# Fitting a minibinder to a SAWADEE domain

A histidine sits on one strand of this binding site, with a ring that can both lie against greasy side chains and form hydrogen bonds. It belongs to our target, a SAWADEE domain-containing protein from Pentapetalae.

Target sequence: MEAKSSRDSSWYDVGSFLNHRVTANGEFEARVRFTGFDRSHDEWINVKSSIRERSIPLVESECHLIEVGDLVLCYRKIGDSELYYDAHIVQIERKLHDIQGCKCSFQVLYDHDNDEETVVLSKLCRRSQ

Starting 88-residue minibinder: MSSRRERLREKFEEVLILLNRAKDRVESSEERNERLISFMIAVLRFVENGGEGVKRVPLLDGRYRIARNDEEAERDIEEVRRYVERLL

Folding the sequences together gives this model.
């Protein structure tokens, strides 16, 4: 499982679920311990919107699975941090693959801040369906 | 199929209400509580995703089941209901 932190809108691996609650609106929330973080980073997280099956890193042979309009999880470097954000594919420049791998370019639009970036396949994870 | 899925969602919500009422009676074992929460999350995600594909679902006894259809999900929901009802 992965969960979206309210601190930075980035997705992190769930280490364990510590507790549960039901909000006044009937929404199911879980208390999450993130993998590699201590209790000071524990959060209450909405299950339906912000907890999901772990995204799957794409390999070269899966390049064709990504299409314009798809939701992906995209690696974004911010300083020394390795952060993964939801983004939608807005444009693809497809190229023949060679011995070094996929040469396609993917333009993504990040959901949380509407920023755009052109990335290579190795920055993308596909949603588990 | 969609009406069965809707009934399944309703059963899930009923169990969630019962679990919330029994919250103070759930034993303090972190391992057991984590298994229960993980199970409820896996079932919710399976129901919300239309029940398609093969998914690994954690069980209350620490084993895993491969969820293949709504019938198996319904059995899992009923297992949790029985557990929660023993706490009430």
């Amino acid at each position: 499982m992965e969960a979206k932190s309210s601190r930075d809108s980035s997705w992190y691996d769930v280490g364990s679920f510590l507790n549960h609650r039901v909000t006044a609106n009937g929404e199911f929330e879980a208390r999450v311990r993130f993998t590699g973080f201590d209790r000071s980073h524990d959060e209450w997280i909405n299950v339906k919107s912000s907890i999901r099956e772990r995204s799957i890193p794409l390999v070269e042979s899966e390049c064709h699975l990504i299409e314009v309009g798809d939701l992906v999880l995209c690696y974004r470097k911010i300083g020394d941090s390795e952060l993964y954000y939801d983004a939608h594919i807005v444009q693809i420049e497809r190229k023949l693959h060679d011995i070094q791998g996929c040469k396609c370019s993917f333009q993504v639009l990040y959901d949380h801040d509407n920023d755009e970036e052109t990335v290579v396949l190795s920055k993308l994870c596909r949603r588990s369906q | 199929m969609s009406s069965r899925r809707e009934r399944l969602r309703e059963k899930f919500e009923e169990v969630l209400i019962l679990l919330n009422r029994a919250k103070d009676r759930v034993e303090s074992s972190e391992e057991r509580n984590e298994r229960l929460i993980s199970f409820m999350i896996a079932v919710l995600r399976f129901v919300e995703n239309g029940g398609e594909g093969v998914k690994r679902v954690p069980l209350l006894d620490g084993r895993y089941r491969i969820a293949r259809n709504d019938e198996e999900a319904e059995r899992d929901i009923e297992e949790v209901r029985r557990y929660v009802e023993r706490l009430l």

Two binder helices meet that histidine, H20, and a hydrophobic patch formed by the target's F17, F28, V47 and I51. Each mutant is built on the best design so far, the incumbent, and compared with it. All structures and binding effects here are computed, not measured, and may be mistaken.

Mutant 1 combines N20T, K23Y and R45I. The original N20 touches target V22, while K23 and R45 hydrogen-bond to the target backbone at H20 and K48, respectively. The prediction suggests that the trio leaves affinity lower. No reliable bound arrangement emerges, so lost hydrogen bonds are only a possible cause.

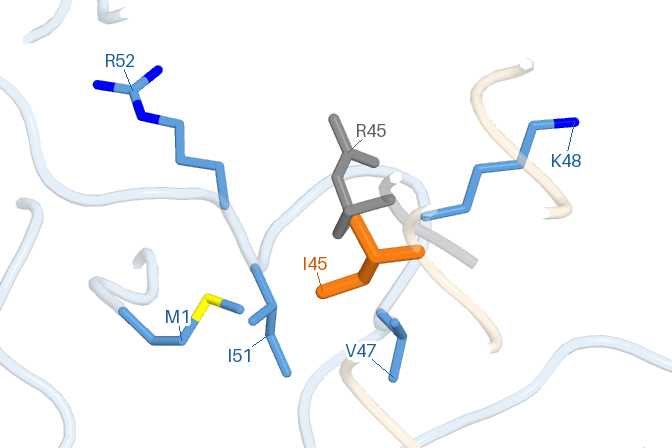
R45I near target V47, K48 and I51, with the old side chain gray, the new one orange and target residues blue. Only one of the repeated predictions is pictured each time, with dashes for its possible hydrogen bonds; the description keeps to bonds found in a majority of the models.

Mutant 2 carries L19I, E34Y and S38N. Binder L19 rests on target H20, E34 lies against target S16 and F17, and S38 grazes that same F17. Introduced together, the substitutions compromise predicted affinity. The binder's placement is uncertain, leaving no contacts to explain why.

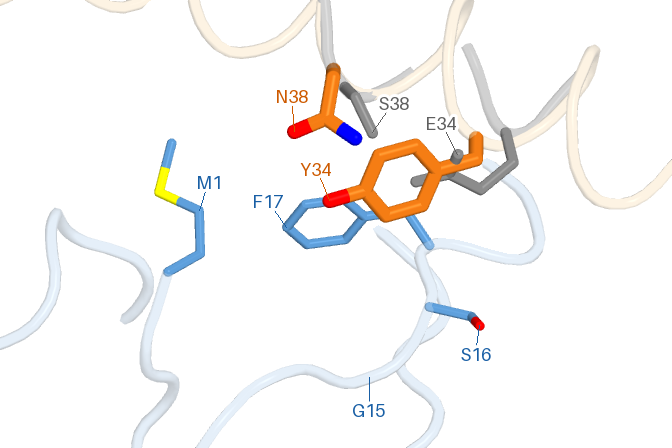
E34Y and S38N beside target G15, S16 and F17.

Mutant 3 makes L19Y and E34K, at those same contacts, plus I41W. Binder I41 nestles among target M1, F17, F28, V47 and I51. This variant is expected to lose affinity. It finds no convincing docking position, perhaps because tryptophan is too bulky for the isoleucine's space.

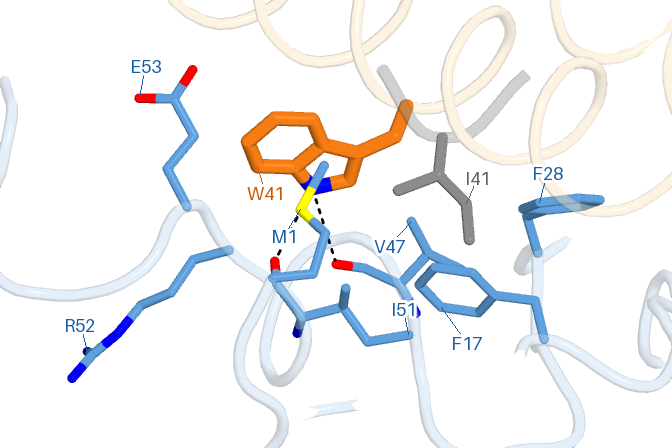
I41W with target M1, F17, F28, V47 and I51.

Mutant 4 brings L19N, S38T and I41R, changing the residues that face target H20, F17 and the hydrophobic patch. With the incumbent as the baseline, the set lowers modelled affinity. The complex is poorly defined. Burying a charged arginine among nonpolar groups is a plausible cost.

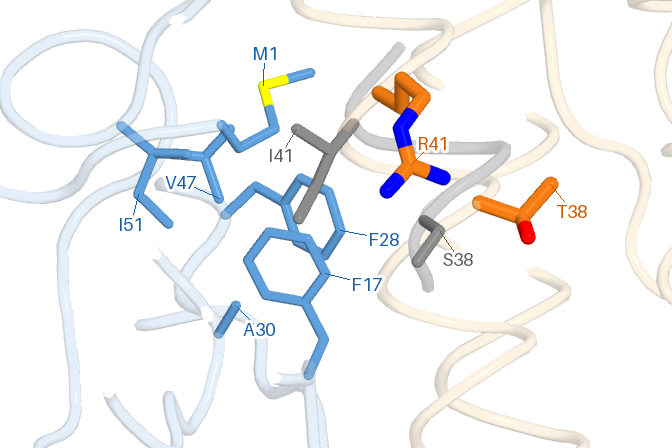
I41R and S38T, overlaid on the earlier design's pose, near target F17, F28 and V47.

Mutant 5 tries I37Q, I41Y and E48Q. Beside the patch-filling I41, binder I37 touches target F17, N19 and H20, while E48 forms a salt bridge with target K48. The model estimates that binding diminishes. It offers no dependable geometry, but adding polarity to the patch and neutralizing the glutamate could both hurt.

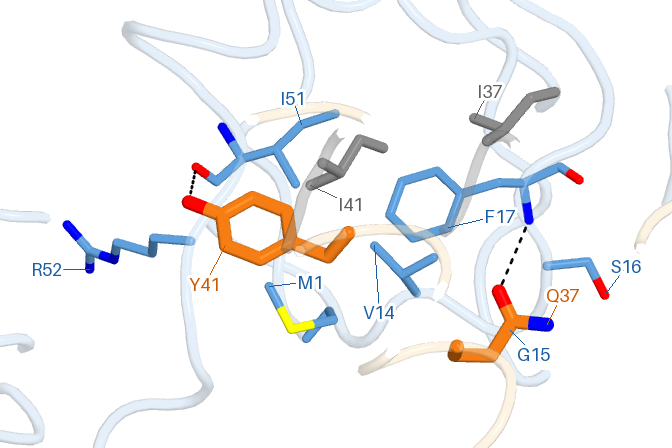
I41Y and I37Q with target S16, F17 and I51.

Mutant 6 groups N33S, E34K and R45I. Binder N33 and R45 hydrogen-bond to the target backbone at L18 and K48, and E34 leans on target S16 and F17. Computed affinity would seem to end up lower. With no trustworthy structure, the cause stays open, and the starting design remains the incumbent.

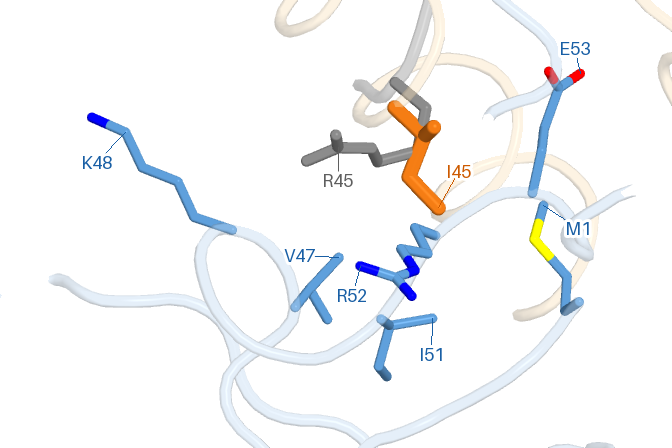
R45I alongside target K48, I51, R52 and E53.

Mutant 7 introduces N33Y, R45L and N49R, replacing the same backbone-bonding pair and an asparagine with no lasting target contact. Together they give a greatly improved predicted affinity, and all three pass into the new incumbent. Y33 lies against target N19 and H20 and hydrogen-bonds to both, while binder L16 and N20 gain backbone hydrogen bonds to that histidine. L45 meets target M1. R49 sits near the like-charged target R127, hardly an obvious benefit. The richer network around the histidine is the likeliest explanation, though the tyrosine is never tested alone.

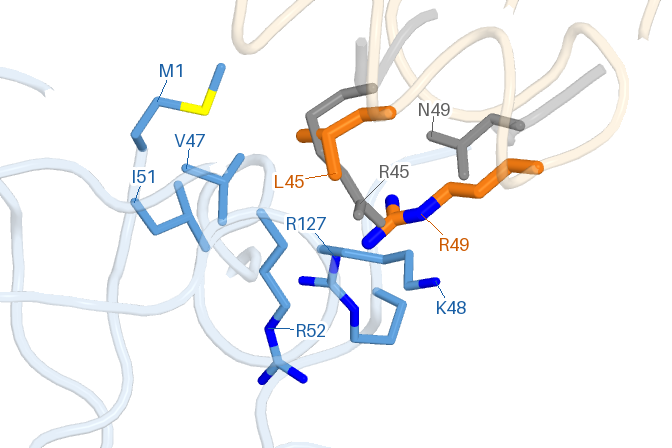
R45L and N49R near target M1, K48 and R127.

Mutant 8 applies I37V, S38T and L45W. In the incumbent, I37 spans target F17, N19 and H20, S38 skims target F17, and L45 touches target M1. The variant is predicted to lose affinity. W45 reaches further, adding target I51, R52 and E53 and a hydrogen bond to the I51 backbone, but V37 keeps only target F17. Those extra contacts may not repay looser packing beside the histidine.

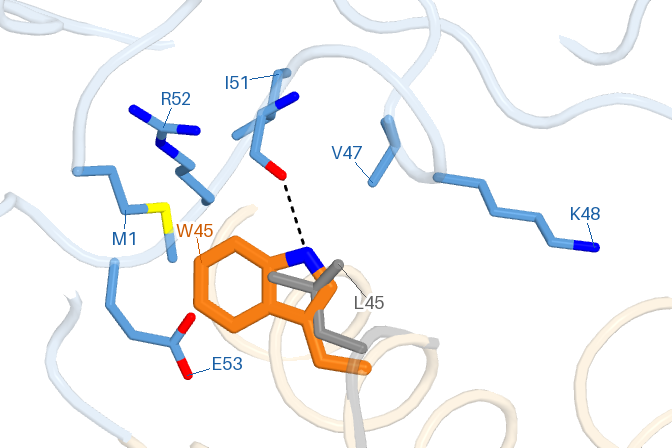
L45W with target M1, I51, R52 and E53.

Mutant 9 contains I41K, E48Y and K55E. I41 occupies the hydrophobic patch, E48 lies along target K48, and K55 brushes target E53 and Q129. Relative to the incumbent, these substitutions lower computed affinity sharply. The binder can no longer be placed with confidence, as in every earlier replacement of I41, which hints that the patch prefers a compact, nonpolar side chain.

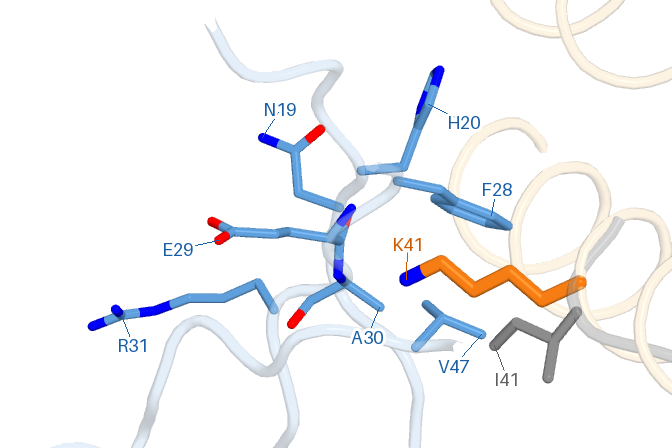
I41K, overlaid on the earlier design's pose, near target F28, A30 and V47.

Mutant 10 tests L19M, S38I and Y64D. L19 contacts target H20, S38 only just reaches target F17, and Y64, on a binder strand, has no regular target partner. The model estimates that binding hardly changes, so the incumbent stays. M19 keeps the histidine contact, I38 settles against target F17 and I41 picks up target M1, but binder N20 loses its backbone hydrogen bond. Small gains and losses may cancel.

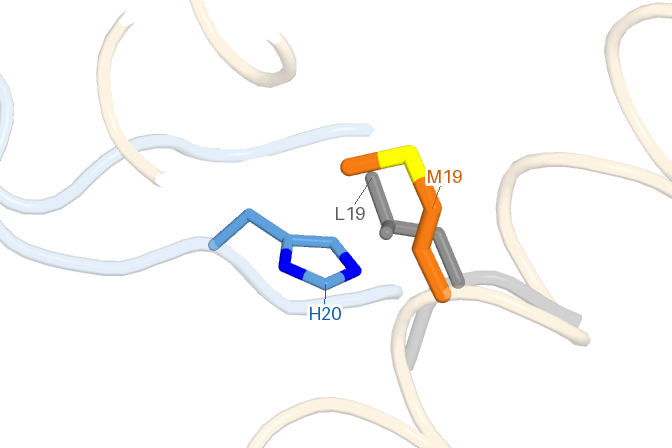
L19M beside target H20.

Mutant 11 places L19E, S38D and E48D at the positions facing target H20, F17 and K48, respectively. It would seem that they leave predicted affinity far lower. Yet E19 hydrogen-bonds to the histidine and D48 forms a salt bridge with the lysine. Elsewhere, binder F12 loses target F28 and binder L16 loses target H20, so the new polar contacts may come at the expense of the first helix's fit.

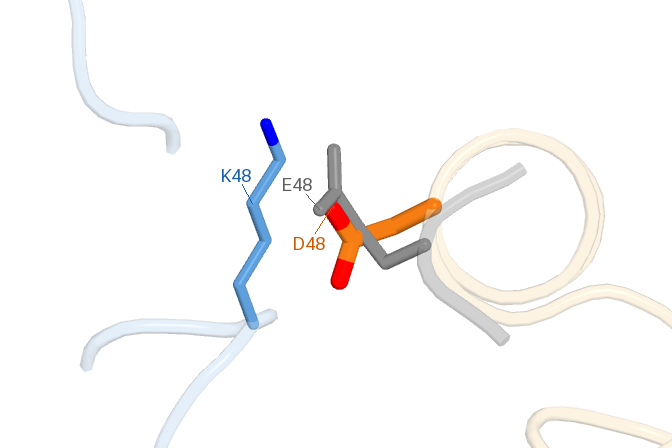
E48D beside target K48.

Mutant 12 combines L16I, N20S and E48Y. L16 touches target H20, V22 and F28, N20 makes a backbone hydrogen bond to that histidine, and E48 rests against target K48. In the binder, this set severely compromises modelled affinity. S20 bonds to the histidine and Y48 still meets the lysine, but I16 misses target V22, while binder I37 and M40 lose target N19 and F28, respectively. Isoleucine's branching may fit poorly, and tyrosine cannot supply glutamate's charge.

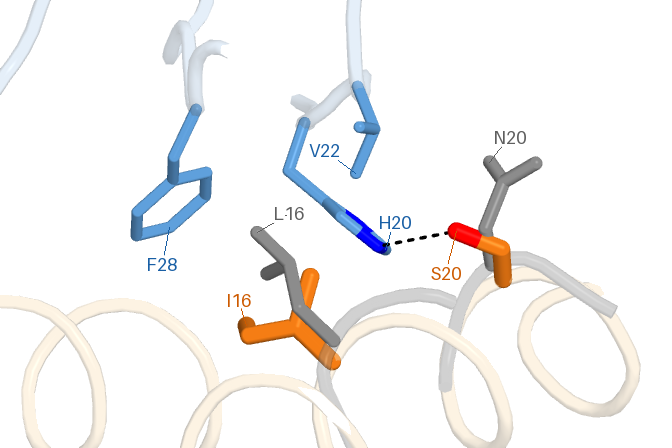
L16I and N20S with target H20, V22 and F28.

Mutant 13 carries S38I, A42K and K55T. S38 grazes target F17, A42 has no persistent contact, and K55 only skims target E53 and Q129. This variant is expected to gain a great deal of affinity, and becomes the incumbent with all three substitutions. I38 presses against target F17, K42 forms a salt bridge with target E53, and both K42 and I41 touch target M1. T55 makes no steady contact. Since S38I also appears in the neutral mutant 10, the lysine is a tempting explanation, but its effect is not isolated.

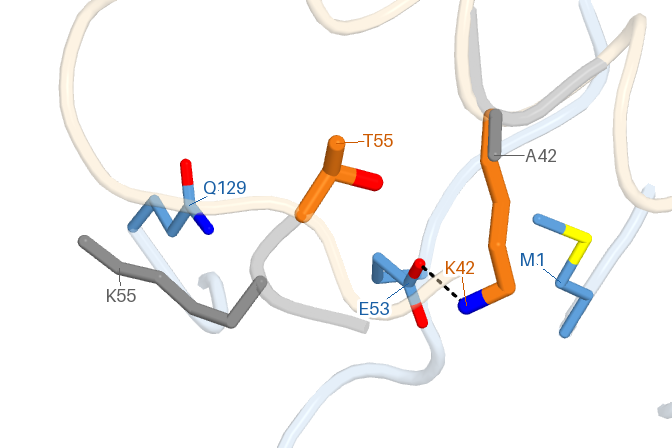
A42K and K55T near target M1, E53 and Q129.

Mutant 14 makes K23E, Y33F and L44F. K23 and Y33 each hydrogen-bond to target N19 and H20, while L44 touches target F28, V47 and K48. Against the new baseline, the substitutions lower predicted affinity steeply. F33 keeps its packing but, lacking a hydroxyl, loses the hydrogen bonds, and E23 bonds only to target N19. F44 retains the leucine's partners, though binder M40 and I41 lose target F28 and I51, respectively. A thinner polar network and crowding at the patch could both contribute.

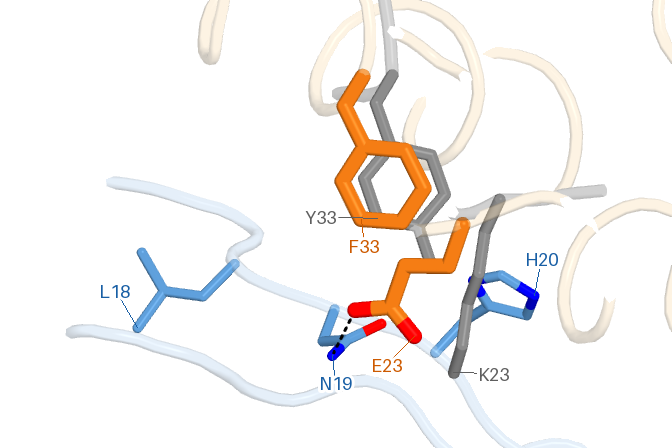
Y33F and K23E with target L18, N19 and H20.

Mutant 15 brings F12S, I37Q and K42P. F12 meets target F28, I37 covers target F17, N19 and H20, and K42 engages target M1 and E53. The model estimates that binding is greatly diminished. No credible complex emerges, though chemistry suggests reasons: hydrophobic contacts turn polar, and proline both removes a charge and tends to disrupt a helix.

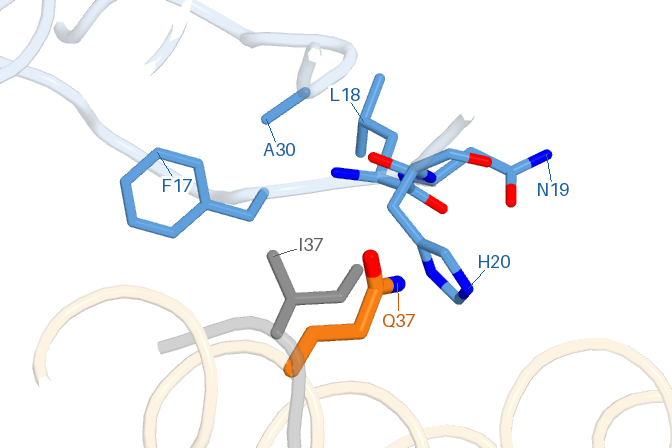
I37Q near target F17, N19 and H20.

Mutant 16 tries L16F, L19A and L44N. These leucines cover target H20, V22 and F28 from position 16, H20 from 19, and F28, V47 and K48 from 44. Replacing them appears to leave computed affinity lower. F16 extends to target V47 and binder E13 gains a salt bridge with target K48, but A19 scarcely reaches the histidine and N44 keeps only target V47. Binder M40 and I41 also lose target F28, so lost packing probably outweighs the gains.

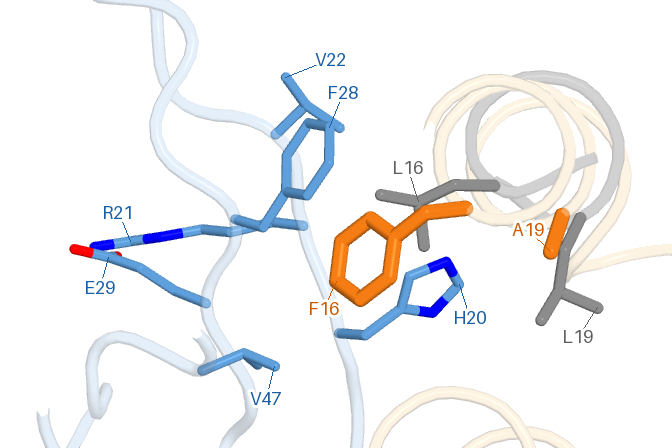
L16F and L19A with target H20, V22, F28 and V47.

The best design overall is mutant 13, which carries N33Y, S38I, A42K, R45L, N49R and K55T. It is predicted to bind far better than the start, with a confidently modelled interface.

Final sequence: MSSRRERLREKFEEVLILLNRAKDRVESSEERYERLIIFMIKVLLFVERGGEGVTRVPLLDGRYRIARNDEEAERDIEEVRRYVERLL

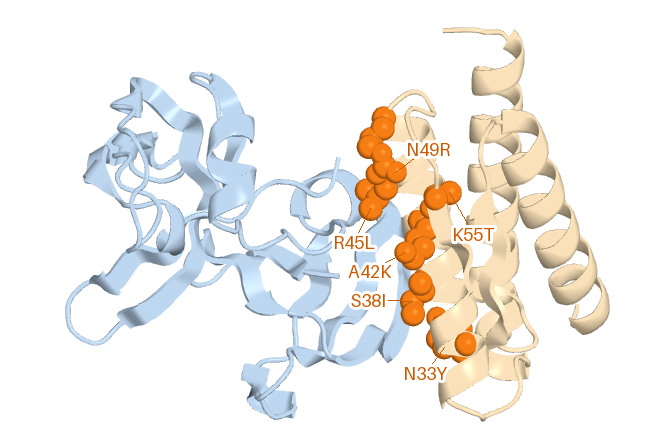
The whole final complex, with the target pale blue, the binder pale orange and side chains that differ from the start as orange spheres.

So what does this target want? Around its N19 and H20, the predictions favor hydrogen bonds backed by close packing: tyrosine at binder position 33, lysine at 23, leucine at 16 and isoleucine at 37. Leucine suits position 19, where methionine also seems tolerated.

Over the target's hydrophobic patch, they favor isoleucine at binder position 41, surrounded by F12, I38, M40 and L44, with L45 nearby. At the rim they favor complementary charges, pairing binder K42 with target E53 and binder E48 with target K48.

Because the substitutions come in groups, each preference is an inference. Still, the predictions argue against charged or bulky aromatic residues at binder position 41, shorter or polar ones at 37, loss of the hydroxyl at 33, and new contacts that cost existing packing on the target's H20 and F28.